# Substitutions in a minibinder against an archaeal GGDEF domain-containing protein

The surface covered by this 93-residue minibinder comprised largely nonpolar strands, with their neighbouring loops and helices, on a GGDEF domain-containing protein from a Nitrosopumilaceae archaeon. All structures and outcomes came from a prediction model, not from measurement, and real binding may differ.

Target sequence: MILFKLNFHKNYSDAGIDDKLISEFLTFSVSAFPPSSNFFRVNDNSIAIILAEKLLRDVLPTVKGICDQVGVKKVWLDGMVEDFNINCGLVQFPEMGDKSGELLEKVTKAMSKAVETGPNTSALYESLQL

Starting binder sequence: SDLYEELEELSRYFSNNKVITGDDKESLMKMVKILMRIIKEVKDDDDDDDDDEKIESLKYMLLIGLLKLDFIKQSNGEDDEEFEKLKSSAESL

Modelled complex:
Amino acid sequence: MILFKLNFHKNYSDAGIDDKLISEFLTFSVSAFPPSSNFFRVNDNSIAIILAEKLLRDVLPTVKGICDQVGVKKVWLDGMVEDFNINCGLVQFPEMGDKSGELLEKVTKAMSKAVETGPNTSALYESLQL
Amino acid sequence: SDLYEELEELSRYFSNNKVITGDDKESLMKMVKILMRIIKEVKDDDDDDDDDEKIESLKYMLLIGLLKLDFIKQSNGEDDEEFEKLKSSAESL
């Protein structure tokens, strides 16, 4: 399970720009993941991805690629948005949890670790979160 | 009725529709209910040594269905008493 957070100015939410940015990010990212992947918008500024029967270790290069491309792409929505960034948390199920609430907590913790590292970063939830 | 056939149809739908919205809630609720019925039927059949592997596979699919419903709930911001009852029942299996 993957959780992307799109970090943008709060004024964009007031103007409805967040809806458009999420939609453009989905268009940008949907083809990068397996056909069986399902995408969900969460909390207005986040996208969740569920990949059945995939090792997240094998998906890490794709996630890092998206984060790097966001860091290089300076212009979104034909110039209405500049310099937004993303952070990403990943959690492997069922290994890291067999209940949806537990997995949501863990993926959020991994995403928060990526935020602490800096813009356009990702973190896999690991038992070694010391 | 053939619960496995219904499950296969729903699984194919979600494989063909990558972006999941609140409009898919009813279909996901149905999928979770079907998975719970199949798990209960398999548990009631004590004659097969492979039942544990089948139950674990079905529980994996059930977890995925519950995750998808939890994300729809967060997207809508609504309390859903029917879903919370279903989730509690599913997690007790």

Each design was made from, and compared with, the best so far, called the reference. Substitutions were carried forward only where stated.

## Phenylalanine in place of Ile20, asparagine in place of Asp70, proline in place of Phe71

The binder's loop residue Ile20 lay against target Asn38 and Phe40. On its third helix, Asp70 hydrogen-bonded to target Ser100, and Phe71 covered a nonpolar patch including Phe40, Val42 and Ile50. Predicted affinity was far lower. No reliable complex emerged, perhaps because proline distorted the helix and left that patch exposed.

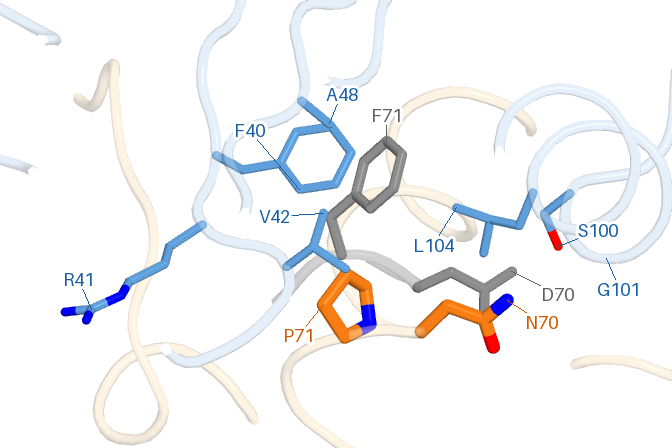
Binder Pro71 and Asn70 near target Phe40, Val42 and Ser100, with old side chains gray, new ones orange and target residues blue. Dashes in these pictures mark polar contacts in a single prediction; the text goes by what most predictions agree on, which may be fewer bonds.

## Methionine in place of Ile64, arginine in place of Lys68, aspartate in place of Ser75

Along the third helix, Ile64 touched target Ala52 and Phe93, Lys68 hydrogen-bonded to Asn38 beside Phe40 and Ile50, and Ser75 grazed Arg41. Predicted affinity was essentially unchanged. The binder shifted, placing Met64 and Arg68 against target Phe40 but losing hydrogen bonds to Asn38, so gains may have offset losses.

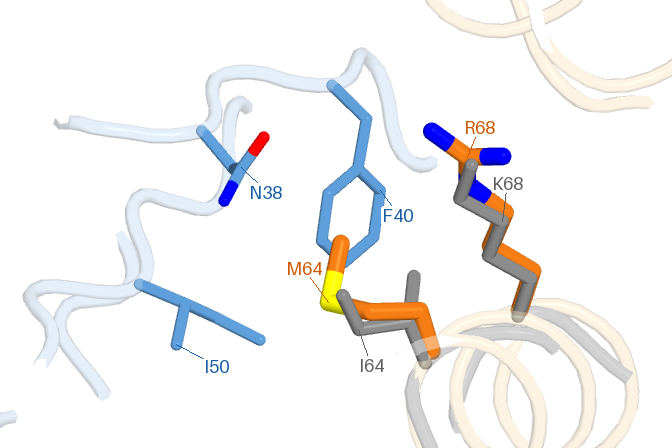
Met64 and Arg68 beside target Asn38, Phe40 and Ile50, with the old binder superposed on the new pose.

## Isoleucine in place of Tyr60, tyrosine in place of Ile64, aspartate in place of Leu67

All three original residues touched target Phe93, and Tyr60 also hydrogen-bonded to the target's Glu53 backbone. This design was a far poorer predicted binder. It could not be placed with confidence, and burying aspartate's charge among nonpolar residues was one plausible cause.

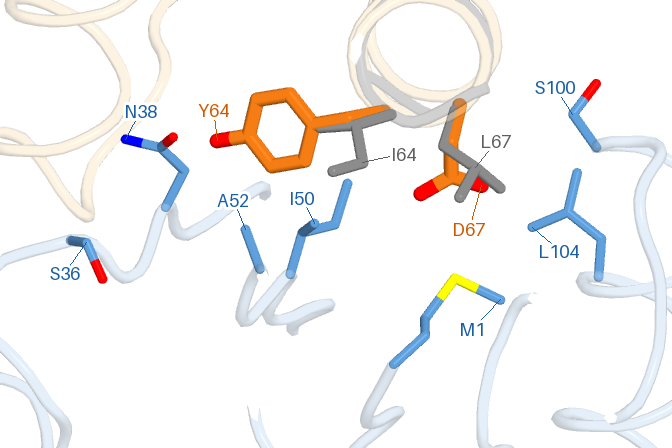
Asp67 and Tyr64 near target Met1, Ile50 and Ala52, superposed on the earlier pose.

## Methionine in place of Lys68

Lys68 reached across target Phe40 and Ile50 to bond with Asn38. Predicted affinity was higher, and this design became the reference. Met68 rested on target Phe40, and the binder shifted so that its Ile20 formed a backbone hydrogen bond with target Arg41. An uncharged side chain probably suited this nonpolar surface better.

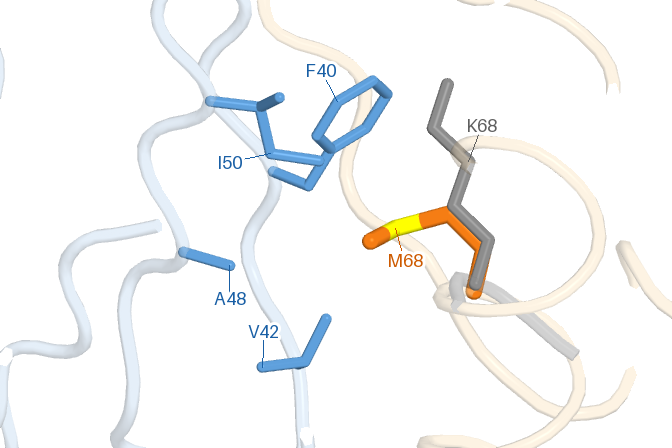
Met68 near target Phe40 and Ile50, with the old binder superposed on the new pose.

## Arginine in place of Leu63, glutamate in place of Lys87, glutamine in place of Glu91

Leu63 nestled against target Phe93 and Leu103. On the binder's fourth helix, Lys87 skimmed target Ser100 and Glu91 touched Lys99. The result was a much poorer predicted binder. In a shifted pose, Glu87 formed a salt bridge with target Lys99, but Gln91 disengaged and Arg63 lost Leu103. The ion pair apparently could not compensate for the lost packing.

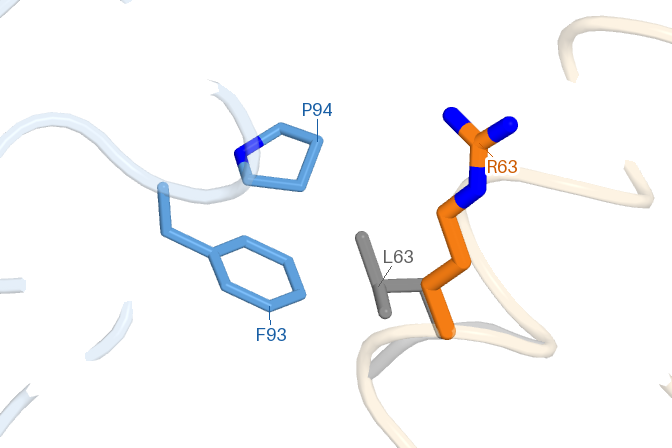
Arg63 beside target Phe93 and Pro94, with the old binder superposed on the new pose.

## Arginine in place of Lys18, leucine in place of Tyr60, aspartate in place of Glu91

Lys18 paired with the target's Arg41 backbone, Tyr60 lay on Ile50 and bonded to the Ala52 backbone, and Glu91 met Lys99. Predicted affinity was lower. Asp91 still engaged target Lys99, whereas Arg18 lost steady contact and Leu60 only grazed Ala52. Losing tyrosine's reach and hydroxyl may have contributed.

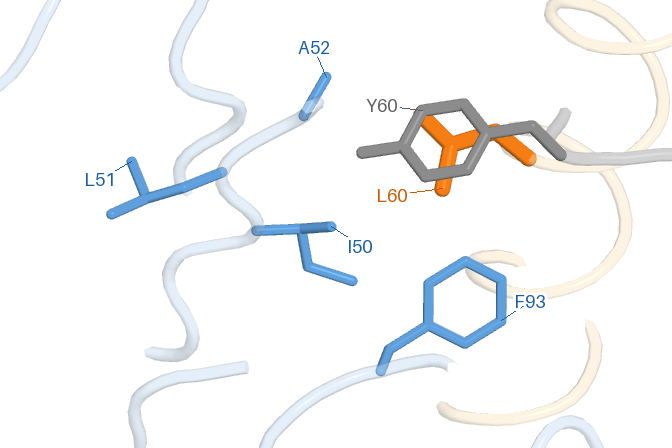
Leu60 near target Ile50, Ala52 and Phe93.

## Arginine in place of Ile20, threonine in place of Ile64, glutamate in place of Asp70

Ile20 and Ile64 both touched target Phe40, while Asp70 bonded to Ser100 and the Gly101 backbone. This design was a better predicted binder and became the reference. Arg20 made backbone hydrogen bonds with both Phe39 and Arg41 of the target, Thr64 met Asn38 and Ile50, and Glu70 added packing on Ser100. Closer strand pairing may have helped, although no substitution was tested alone.

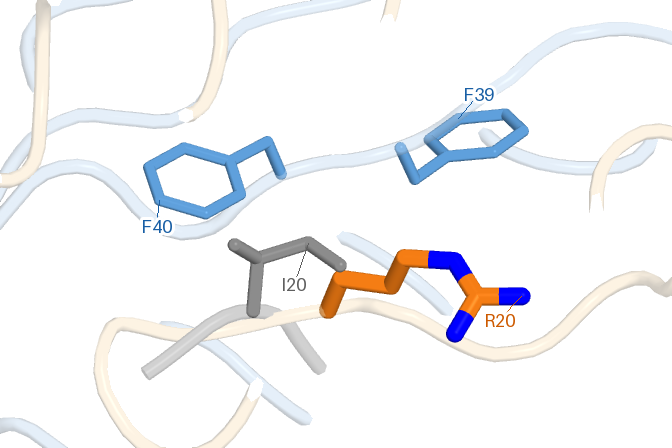
Arg20 beside target Phe39 and Phe40, with the old binder superposed on the new pose.

## Isoleucine in place of Asp51, methionine in place of Phe71, proline in place of Asp79

Neither aspartate steadily touched the target, whereas Phe71 covered its Met1, Leu3, Phe40, Val42, Ala48 and Leu104. Predicted affinity rose, and all three substitutions entered the reference. Ile51 and Pro79 stayed clear of the target. Met71 exchanged Leu3 and Leu104 for Ile50, while binder Ser15 and Asn17 gained hydrogen bonds to the target loop spanning Phe33 to Ser36. Flexible methionine may have eased this seating, but its share was not isolated.

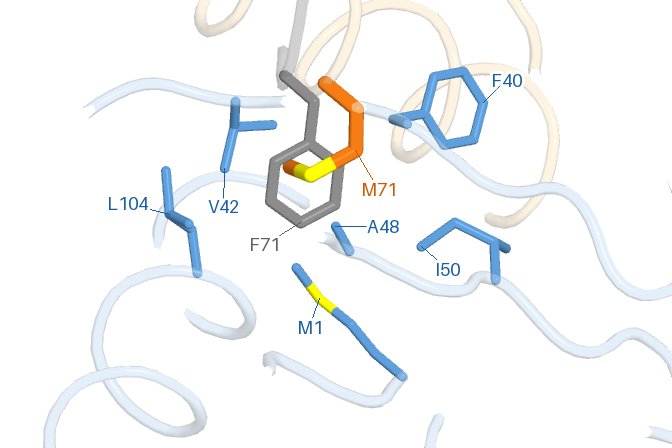
Met71 among target Met1, Phe40, Val42 and Ile50, with the old binder superposed on the new pose.

## Phenylalanine in place of Val19 and Met71, tryptophan in place of Gln74

Val19 touched target Leu26 and Phe39, Met71 filled the patch around Phe40, and Gln74 lay on Val42 and Leu104. A poorer predicted binder resulted. All three rings found nonpolar partners, but binder Ser15 and Asn17 lost bonds to the target loop, suggesting that the added bulk unsettled the fit.

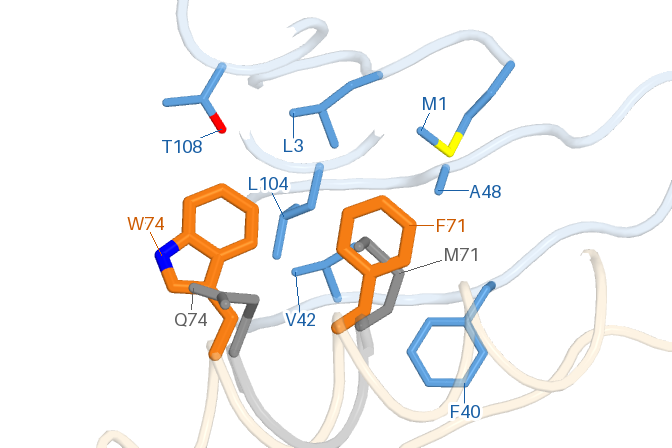
Phe71 and Trp74 near target Leu3, Val42 and Leu104, with the old binder superposed on the new pose.

## Proline in place of Glu70, leucine in place of Ile72, valine in place of Ser75

Glu70 bonded to target Ser100, Ile72 touched Phe40, and Ser75 bonded to the Arg41 backbone. Predicted affinity fell sharply, leaving no dependable pose. Proline probably disturbed the third helix, and valine lacked serine's hydrogen-bonding hydroxyl.

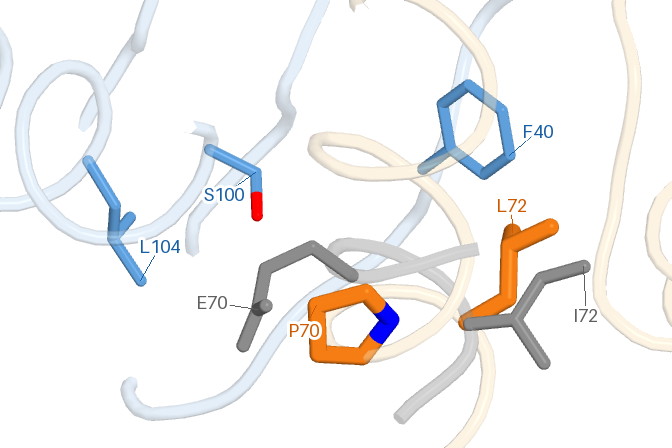
Leu72 and Pro70 near target Phe40 and Ser100, superposed on the earlier pose.

## Alanine in place of Ser15, aspartate in place of Val19, lysine in place of Glu70

Ser15 bonded through its backbone to target Ser36, Val19 lay against Leu26 and Phe39, and Glu70 engaged Ser100. The design was a far poorer predicted binder, with no settled placement. Charge on Val19's nonpolar site, or charge reversal at position 70, could have been responsible.

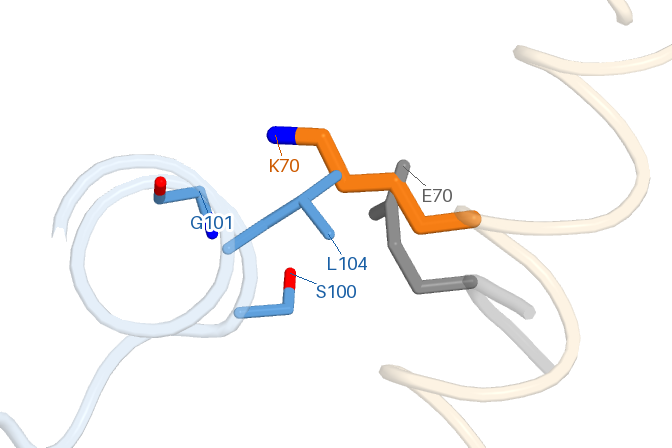
Lys70 near target Ser100, Gly101 and Leu104.

## Histidine in place of Tyr60, serine in place of Gln74 and Lys87

Tyr60 bonded to the target's Glu53 backbone beside Phe93 and Pro94, Gln74 touched Val42, Asn43 and Leu104, and Lys87 was peripheral. Predicted affinity declined. His60 bonded to the target's Ala52 backbone instead, and Ser74 retained only Val42. The smaller side chains probably covered less surface.

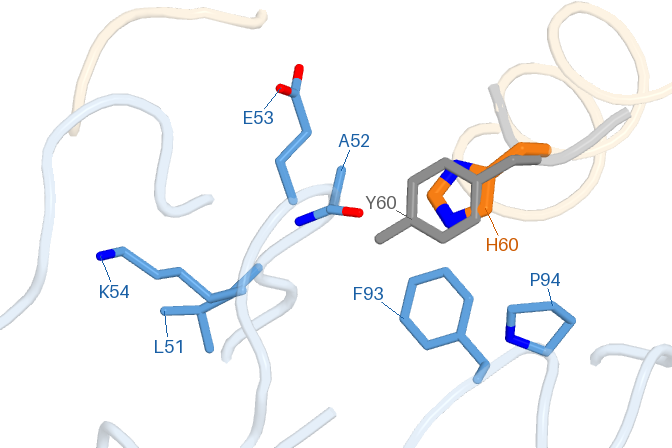
His60 near target Ala52, Glu53, Phe93 and Pro94.

## Aspartate in place of Glu91

Glu91 rested against target Lys99. With this single substitution, predicted affinity was lower. Asp91 kept the charge but scarcely reached the lysine, suggesting that glutamate's extra length mattered in this pose.

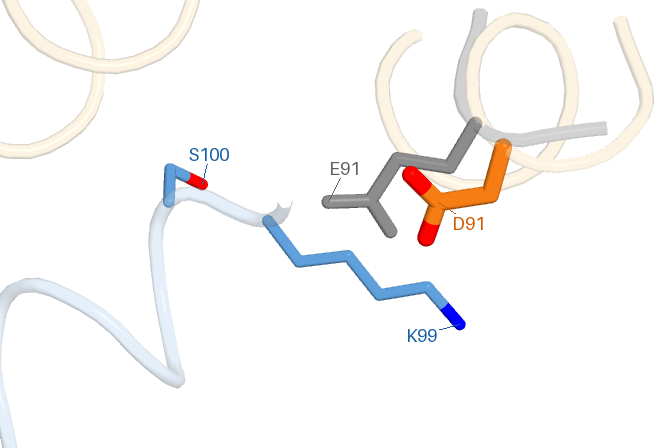
Asp91 near target Lys99 and Ser100.

## Glutamate in place of Leu67 and Gln74, serine in place of Glu70

Leu67 lay against target Phe93 and Leu103, Glu70 against Ser100, and Gln74 against Val42 and Leu104. Predicted affinity was much lower, and the binder's position became uncertain. As with aspartate earlier, an acid at position 67 probably suited its nonpolar surroundings poorly.

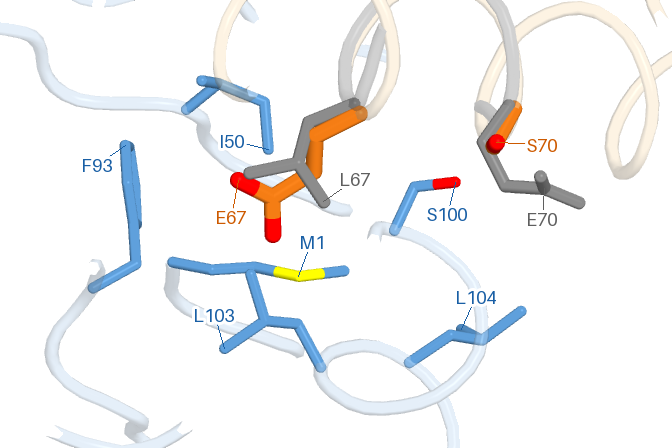
Glu67 and Ser70 near target Phe93, Ser100 and Leu103, superposed on the earlier pose.

## Threonine in place of Ser15, arginine in place of Val19, asparagine in place of Tyr60

Ser15 bonded to target Ser36, Val19 touched Leu26 and Phe39, and Tyr60 spanned Glu53, Phe93 and Pro94. This was a much poorer predicted binder. Thr15 and Asn60 made only glancing contacts, Arg19 lost target Phe39, and binder Asn17 lost loop hydrogen bonds. Two separate anchors appeared to weaken together.

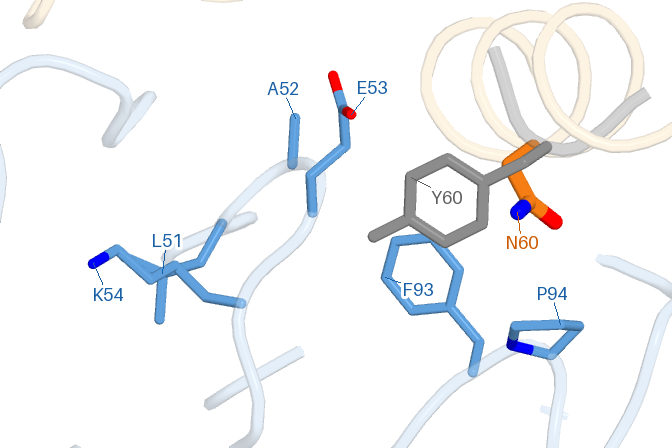
Asn60 near target Glu53, Phe93 and Pro94.

## Methionine in place of Leu66, aspartate in place of Gly77, arginine in place of Glu91

Leu66 and Gly77 brushed target Ser100 and Asn43, respectively, and Glu91 touched Lys99. Predicted affinity dropped. Met66 remained marginal, Asp77 and Arg91 made no steady contact, and binder Ser15 and Asn17 lost loop bonds. Repulsion between Arg91 and target Lys99 may have contributed.

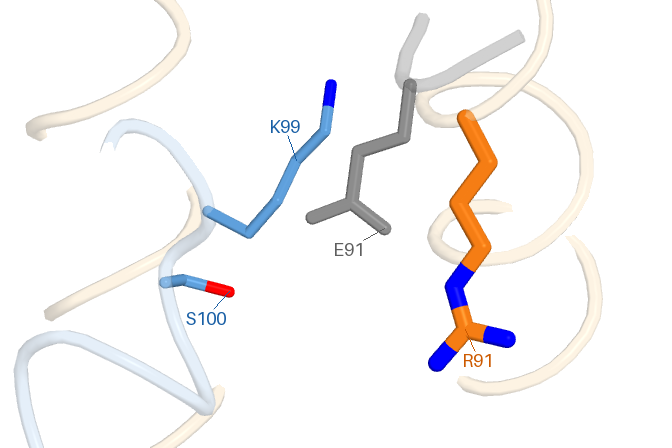
Arg91 near target Lys99 and Ser100.

## The final design and the target's preferences

The best design carried arginine in place of Ile20, isoleucine in place of Asp51, threonine in place of Ile64, methionine in place of Lys68 and Phe71, glutamate in place of Asp70, and proline in place of Asp79. Its predicted affinity was far higher than the starting binder's, and its interface was modelled confidently.

Final binder sequence: SDLYEELEELSRYFSNNKVRTGDDKESLMKMVKILMRIIKEVKDDDDDDDIDEKIESLKYMLLTGLLMLEMIKQSNGEPDEEFEKLKSSAESL

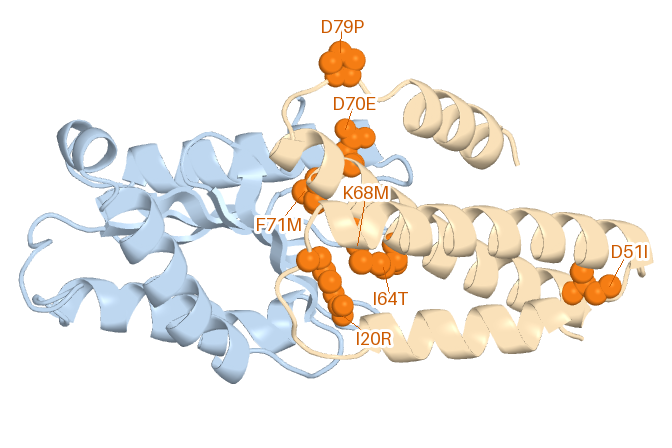
The final complex, with the target pale blue, the binder pale orange and side chains differing from the start as orange spheres.

The predictions favored a nonpolar face on the binder's third helix, with Leu63 and Leu67 against target Phe93 and Leu103, and Met68, Met71 and Ile72 around Phe40. At its edges, they favored Tyr60 reaching the target's Glu53 backbone, an acid at position 70 for Ser100, Gln74 over Val42, and glutamate at position 91 for Lys99. The binder's Ser15 to Arg20 segment supplied a second anchor, hydrogen-bonding along target Phe33 to Phe39, with a small nonpolar residue at position 19.

Only the preferences at positions 68 and 91 rested on single substitutions. The combined designs argued against prolines in the third helix, charges at positions 19, 63 and 67, smaller residues at position 60, and several added aromatic rings at once.